The target is a bacterial antitoxin VbhA domain-containing protein.

Target sequence: MGIKNDIEKFASDHKIALRDYQKSNLRNIEREYDGGKIDKDGVVNKVAFELKKEGRLLSSGEMRELKGKLH

Starting antibody Fv (chains H: and L:, numbered sequentially; unprefixed residues are the target's): VH: EVQLQQSGPDLVKPGASVKISCKTSGYTFTDYSMHWVKQSHGKSLEWIGGIYPGNGKASYNQKFKDKATMTVDKSSSTGYMELRSLTSEDSAVYYCTRMELLPDFTIAFDYWGQGTLVTVSS VL: DIQMTQTTSSLSASLGDRVTITCSASQGISSDLNWYQQKPDGTVKLLIYYAKYLASGVPSRFSGSGSGTDYSLTISNLEPEDIATYYCQQTNSFPLTFGGGTKLEIK

Backbone model:
Amino acid sequence: MGIKNDIEKFASDHKIALRDYQKSNLRNIEREYDGGKIDKDGVVNKVAFELKKEGRLLSSGEMRELKGKLH
Amino acid sequence: EVQLQQSGPDLVKPGASVKISCKTSGYTFTDYSMHWVKQSHGKSLEWIGGIYPGNGKASYNQKFKDKATMTVDKSSSTGYMELRSLTSEDSAVYYCTRMELLPDFTIAFDYWGQGTLVTVSS
Amino acid sequence: DIQMTQTTSSLSASLGDRVTITCSASQGISSDLNWYQQKPDGTVKLLIYYAKYLASGVPSRFSGSGSGTDYSLTISNLEPEDIATYYCQQTNSFPLTFGGGTKLEIK
């Protein structure tokens, strides 16, 4: 499973409802990661920014949890 | 240089509302969430909530969600916090502050406004 | 909610002293702990982030340490400008919470 599925499971576990545009942006993040443009830290930072757009701030603990869930 | 300049002190009556402003400069307003902190009796600090200026979406400490409303005006790079149904327990100094993301997923309040004293008097 | 406790509410020390302020969390916070300085005029600034790193422009006489639930801020060679109240803050989970503060006075 790709990292988009990992991110979506993290969101589900934290009861975060993803908008359609965010799901589309997660696909772009996955392409960048699979293509080697960003590492796991870069993925977490981009996801944190996506969630901030809908008012969901991630704590330091949540960001590290997300990183630990990325395959 | 990053600056957060808050509105001056307010003396208000119980039951009224007050709106505090926080004008920012020296950074791109929409790149950072703005947060509000209450300081009661010159000692206790409590996080009220944070707002993302890019779209005005906010997250509140549950304790304050029925008391405080945060808004932003992107065109003036200014954040606002309105406190409603004021009581003597709302008398405090209120700070606006900027949240920064630092290495190792660290979040911190790196720049603070000067504080706004709100006094609720009968 | 994670409760942050600073058991010493005020302390006095002499210029040149080494001062340690402590802070404890009600559960492990994985070093997600910041220290803030509030001057008597109300000005607040970030001193330490992630338990041990100095914020920009902070003198090297400040240092932070700790892990798990127990953290400390140390000021070596105390100077007059260090008169302030010091607050710890956890950022491991929301709501973000602060310690009750430690007021430092110079004899």
């Amino acid at each position: 499973m790709g990292i988009k599925n990992d991110i979506e499971k993290f969101a589900s576990d934290h009861k975060i409802a993803l908008r359609d545009y965010q799901k589309s942006n997660l696909r772009n993040i996955e392409r960048e990661y699979d293509g080697g443009k960003i590492d796991k830290d870069g993925v977490v930072n981009k996801v944190a920014f996506e969630l901030k757009k809908e008012g969901r701030l991630l704590s330091s603990g949540e960001m590290r949890e997300l990183k630990g869930k990325l395959h | 240089e990053v600056q957060l300049q808050q509105s001056g002190p307010d003396l208000v009556k119980p039951g009224a509302s007050v709106k505090i402003s926080c004008k920012t400069s020296g950074y791109t307003f929409t790149d950072y969430s703005m947060h509000w902190v209450k300081q009661s009796h010159g000692k206790s600090l409590e996080w009220i909530g944070g707002i993302y200026p890019g779209n005005g979406k906010a997250s509140y400490n549950q304790k304050f969600k029925d008391k405080a409303t945060m808004t932003v005006d992107k065109s003036s790079s200014t954040g606002y916090m309105e406190l409603r149904s004021l009581t003597s327990e709302d008398s405090a100094v209120y700070y606006c502050t900027r949240m920064e993301l630092l290495p190792d997923f660290t979040i911190a309040f790196d720049y603070w406004g000067q504080g706004t004293l709100v006094t609720v008097s009968s | 909610d994670i409760q942050m406790t600073q058991t010493t509410s005020s302390l006095s020390a002499s210029l040149g002293d080494r001062v340690t302020i402590t802070c404890s969390a009600s559960q492990g916070i994985s070093s997600d702990l910041n220290w803030y300085q509030q001057k008597p005029d109300g000005t607040v600034k970030l001193l330490i982030y992630y338990a041990k790193y100095l914020a920009s422009g902070v003198p090297s006489r400040f240092s932070g340490s700790g892990s798990g639930t127990d953290y400390s801020l140390t000021i070596s060679n105390l100077e007059p400008e260090d008169i302030a109240t010091y607050y710890c803050q956890q950022t491991n989970s929301f709501p973000l919470t602060f310690g009750g503060g430690t007021k430092l006075e110079i004899k």

Every structure and binding outcome here was computed, and nothing was measured.

Trial 1 combined H:F105L, H:T106W, L:T91K and L:F94M. Computationally, it bound very unfavorably compared with the baseline, the starting design. H:F105 in CDR-H3 had nestled against D41, V44, M63, R64 and K67, L:T91 had hydrogen-bonded to S60, and L:F94 had covered L57, L58 and S59. No reliable pose emerged to show which change mattered.

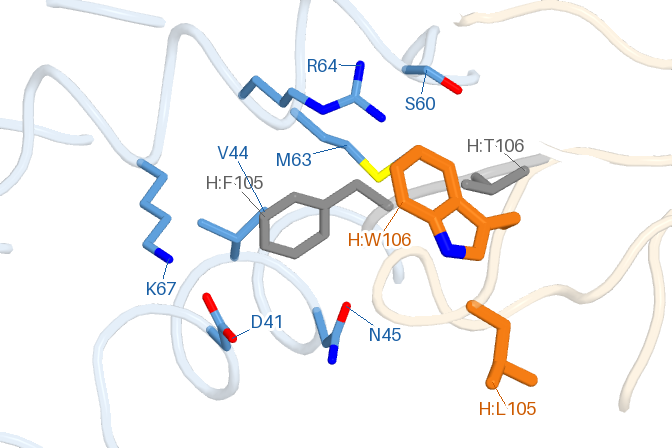
H:F105L and H:T106W overlaid on the earlier pose near V44, M63 and R64, with old side chains gray, new ones orange and target residues blue. Here and below, any dashes link polar atoms that lie close in one sampled model; the text goes by what most predictions agree on, which may be fewer bonds.

Trial 2 made H:D104W, L:D32Q, L:Y50E and L:F94V, which greatly weakened predicted affinity. Three of the replaced residues had held R64: H:D104 through its backbone, L:D32 by a salt bridge and L:Y50 by packing. The variant's pose was uncertain, so disruption around that arginine was only one possible cause.

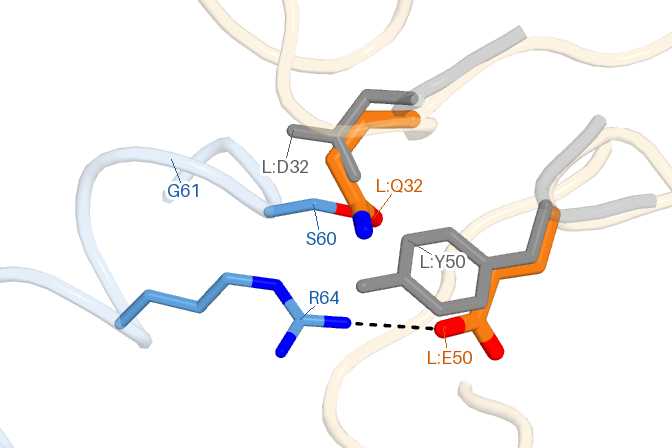
L:D32Q and L:Y50E with S60, G61 and R64.

With H:F105R, L:D32R and L:T91S, trial 3 was predicted to grip the target far worse. It could not be placed reliably. Two new arginines where the old residues had touched R64 may have brought charge repulsion.

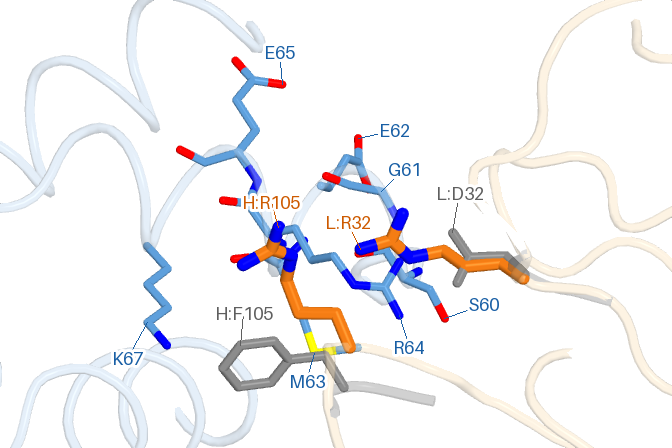
H:F105R and L:D32R overlaid on the earlier pose near S60, R64 and K67.

The trial 4 variant, H:K57L, H:S59A, L:N92S and L:S93R, was modelled to bind about as tightly as the baseline and was not kept. H:L57 in CDR-H2 still touched E54 and added G55, while L:S92 in CDR-L3 kept the backbone hydrogen bond to S59 but lost the one to G61. The other two positions had made only glancing contact.

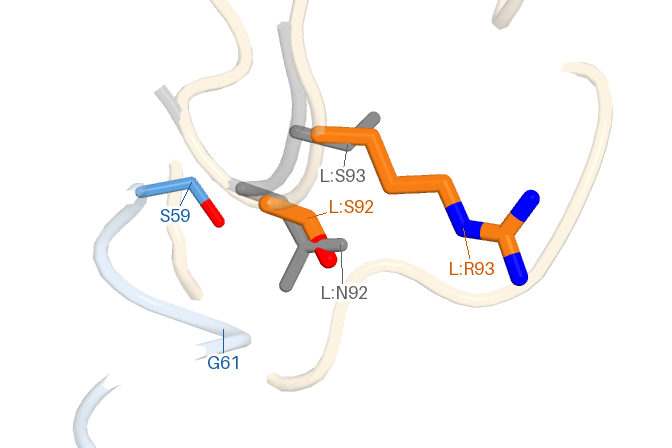
L:N92S and L:S93R beside S59 and G61.

Trial 5, H:S33V, H:F105G and L:F94L, gave a much worse predicted binder. H:G105 retained its backbone bond to S60 but lost all the phenylalanine's packing, and L:L94 reached only L57. New contacts from H:V33 to K52 and H:D104 to K67 apparently could not replace two aromatic rings.

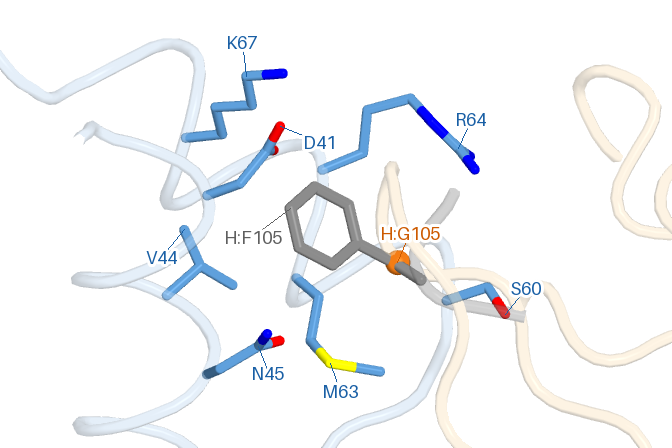
H:F105G amid D41, V44, M63, R64 and K67.

Following H:Y52F, H:A58S, L:T91E and L:S93G in trial 6, the modelled complex was less stable. H:F52 stayed against K52 but traded K53 for G55 and L57, and H:N55 also stopped leaning on K53. L:E91 preserved the bonds to S60, so the looser hold on K53 may have contributed.

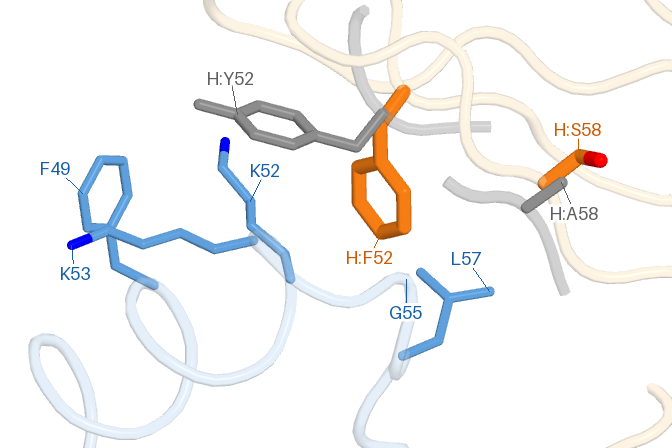
H:Y52F and H:A58S near K52, K53, G55 and L57.

Trial 7 paired H:F105V with L:F94N and, computationally, bound far less favorably than the baseline. No dependable pose was found. Short valine and polar asparagine probably could not cover the surfaces the two phenylalanines had occupied.

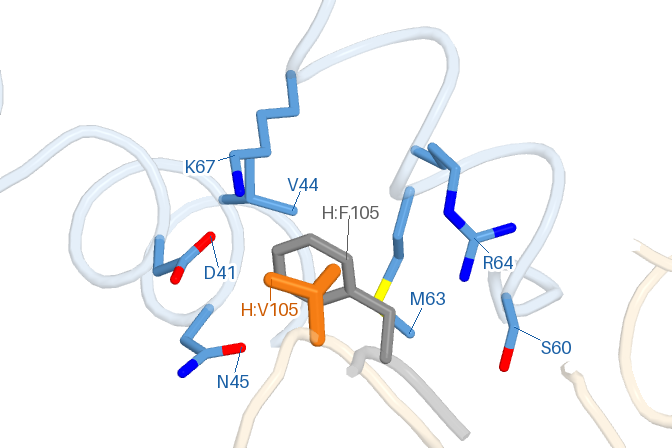
H:F105V with V44, M63, R64 and K67.

In trial 8, H:D31Y, H:A58F and L:S30T weakened predicted affinity. The backbone of H:D31 in CDR-H1 had hydrogen-bonded to K52, whereas tyrosine only brushed it. The other two positions remained marginal, making that lost bond a plausible cause.

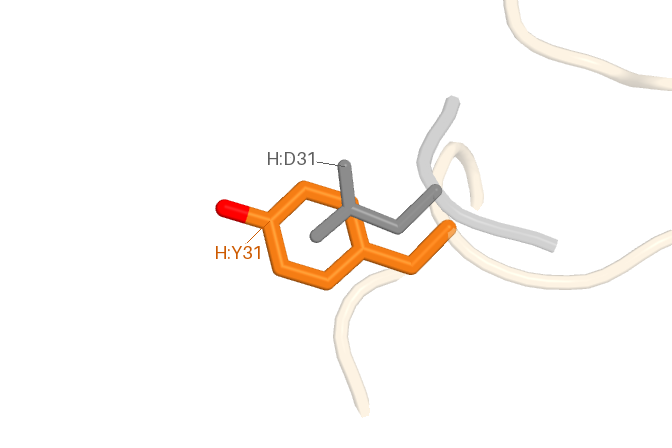
H:D31Y, with no target residue close enough to draw.

With L:N92L and L:F94A, trial 9 gripped the target worse in the model. L:L92 kept both backbone bonds and added packing against G61, but L:A94 gave up L57 and L58 and only grazed S59. The missing ring likely outweighed the gain.

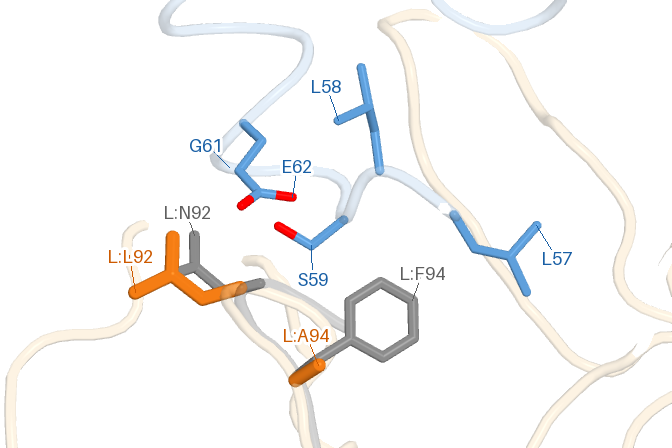
L:N92L and L:F94A along L57, L58, S59 and G61.

The trial 10 variant, H:F105K, H:T106E and L:D32Y, was predicted to bind much less tightly than the baseline. It put a charge where a ring had met V44 and M63 and removed the acid paired with R64. Without a trustworthy pose, neither explanation could be checked.

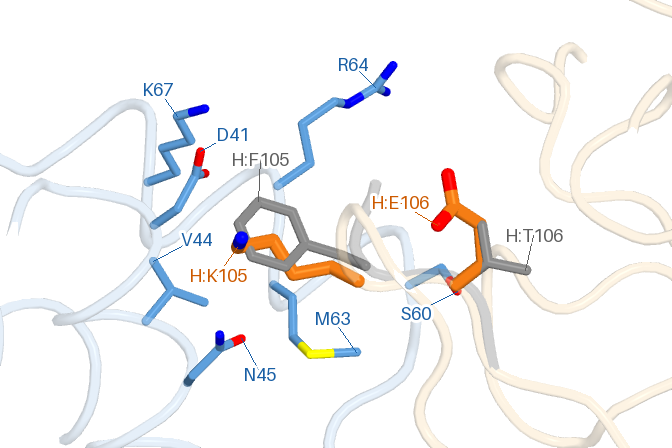
H:F105K and H:T106E near V44, S60, M63 and R64.

Trial 11, H:L102Y and L:F94Y, gave a better predicted binder and became the baseline. L:Y94 covered L57, L58 and S59 just as phenylalanine had, neither residue at H:102 touched the target consistently, and L:T91 lost one hydrogen bond to S60. These contacts did not explain the gain.

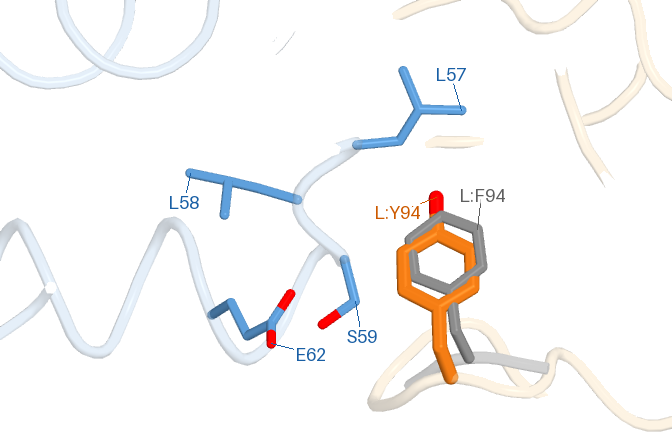
L:F94Y beside L57, L58, S59 and E62.

Following H:S33T, H:F105L and L:N92Y in trial 12, the computed complex was more stable, and all three were carried forward. H:L105 kept the bond to S60 and contact with V44, M63, R64 and K67, losing D41. L:Y92 added packing against G61 with its backbone bonds intact, while H:T33 skimmed K52 and L57. No single substitution could be credited, but leucine at H:105 was tolerated here, suggesting that trial 1 had suffered from its other changes.

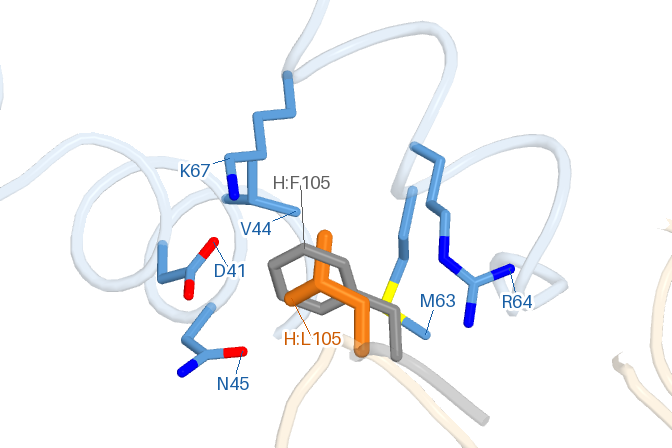
H:F105L among D41, V44, M63, R64 and K67.

Trial 13 introduced H:H35L, H:Y52G, H:A58V and L:Y92N. Computationally, it compared very poorly with the baseline. Glycine erased the contacts of H:Y52 with F49, K52 and K53, and L:N92 surrendered the packing against G61. Both losses of aromatic surface probably hurt, even though L:T91 regained its bond to S60.

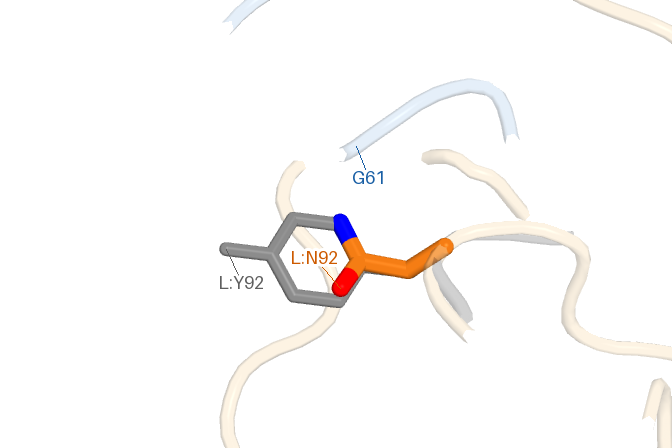
L:Y92N next to G61.

In trial 14, H:M99E, H:T106I, L:S30F and L:D32M improved predicted affinity, making this the baseline. L:M32 in CDR-L1 exchanged the salt bridge for packing across S60, G61 and R64, and L:Y50 switched from resting against R64 to hydrogen-bonding with it. H:E99 came within slight contact of K52, while H:T33 gained a hydrogen bond to K52 and firmer contact with L57. H:I106 only grazed S60, and L:F30 had no consistent contact. Methionine's flexible, nonpolar chain may have suited this surface better than an exposed ion pair.

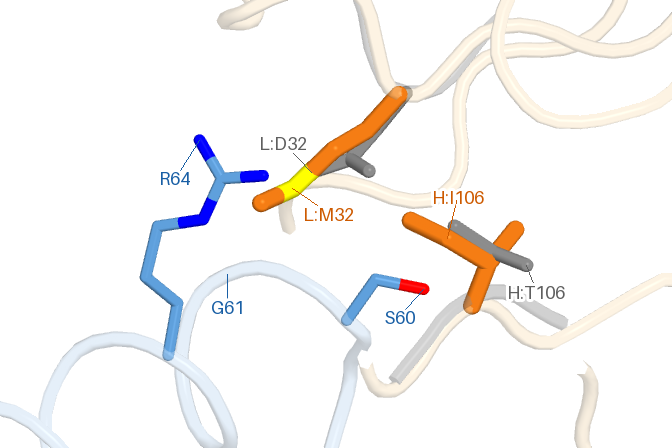
L:D32M and H:T106I around S60, G61 and R64.

With H:A58L and L:Y94F, trial 15 was predicted to grip far worse, and its pose was unresolved. H:A58 had only brushed G55, and L:Y94 had lain along L57, L58 and S59. Since earlier designs had docked with L:F94, crowding at H:58 was a reasonable suspect, though the lost hydroxyl could also have mattered.

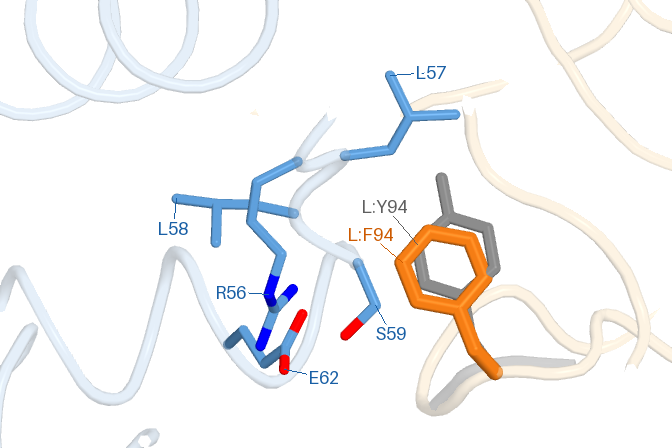
L:Y94F overlaid on the earlier pose near L57, L58 and S59.

The trial 16 variant, H:H35R and H:S59V, bound much less tightly than the baseline in the prediction. Both original residues had touched L57. The antibody now adopted a different pose, with H:R35 forming salt bridges to D39 and D41, and H:V59 meeting I38 and D39. The new side chains may not have fitted beside L57.

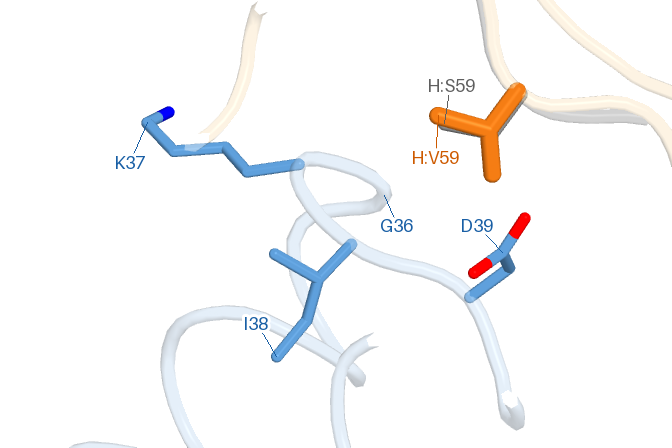
H:S59V near K37, I38 and D39, with the old binder overlaid on the new pose.

Trial 17, H:I106T and L:M32D, gave a worse predicted binder. This partial reversal of trial 14 restored the salt bridge to R64 but lost the packing of L:32 against G61, along with hydrogen bonds from L:Y50 to R64 and L:T91 to S60. The methionine and isoleucine therefore helped as a pair, with the contacts pointing more toward methionine.

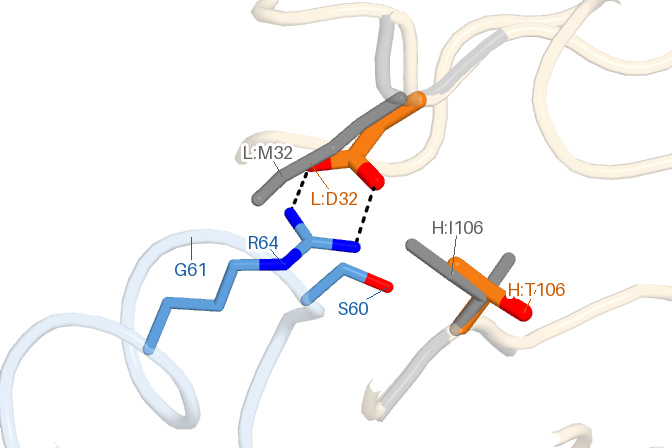
L:M32D and H:I106T around S60, G61 and R64.

The best design was that of trial 14, predicted to bind far better than the start, with a confidently modelled interface. It carried H:S33T, H:M99E, H:L102Y, H:F105L, H:T106I, L:S30F, L:D32M, L:N92Y and L:F94Y.

Final sequence: VH: EVQLQQSGPDLVKPGASVKISCKTSGYTFTDYTMHWVKQSHGKSLEWIGGIYPGNGKASYNQKFKDKATMTVDKSSSTGYMELRSLTSEDSAVYYCTREELYPDLIIAFDYWGQGTLVTVSS VL: DIQMTQTTSSLSASLGDRVTITCSASQGIFSMLNWYQQKPDGTVKLLIYYAKYLASGVPSRFSGSGSGTDYSLTISNLEPEDIATYYCQQTYSYPLTFGGGTKLEIK

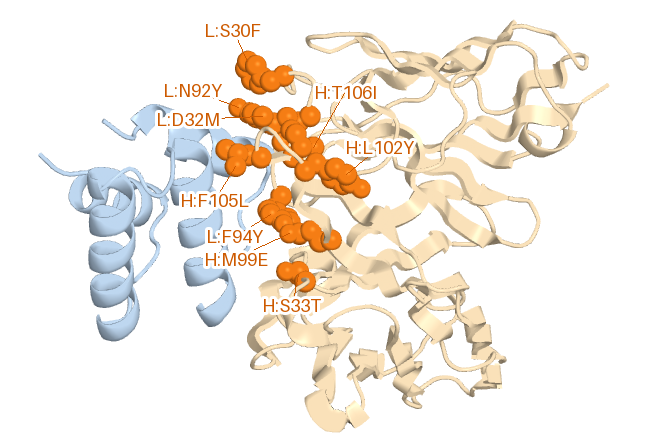
The final complex, with the target pale blue, the binder pale orange and side chains differing from the start as orange spheres.

For this target, the predictions favored hydrophobic packing around a set of backbone hydrogen bonds, made by H:105, H:107, L:91 and L:92 to the stretch from S59 to G61. They favored leucine or phenylalanine at H:105 against V44, M63 and K67, and an aromatic at L:94, tyrosine in the best design, along L57 to S59. Tyrosine also suited L:92 over G61 and H:52 against F49, K52 and K53. Near R64, methionine at L:32 together with isoleucine at H:106 was preferred to the salt-bridging arrangement, with L:Y50 supplying a hydrogen bond.

The predictions argued against small or positively charged residues at H:105, nonaromatic ones at L:94, glycine at H:52, larger side chains at H:58, and H:R35 with H:V59 beside L57. Every trial changed several residues, so these preferences remained inferences from combinations.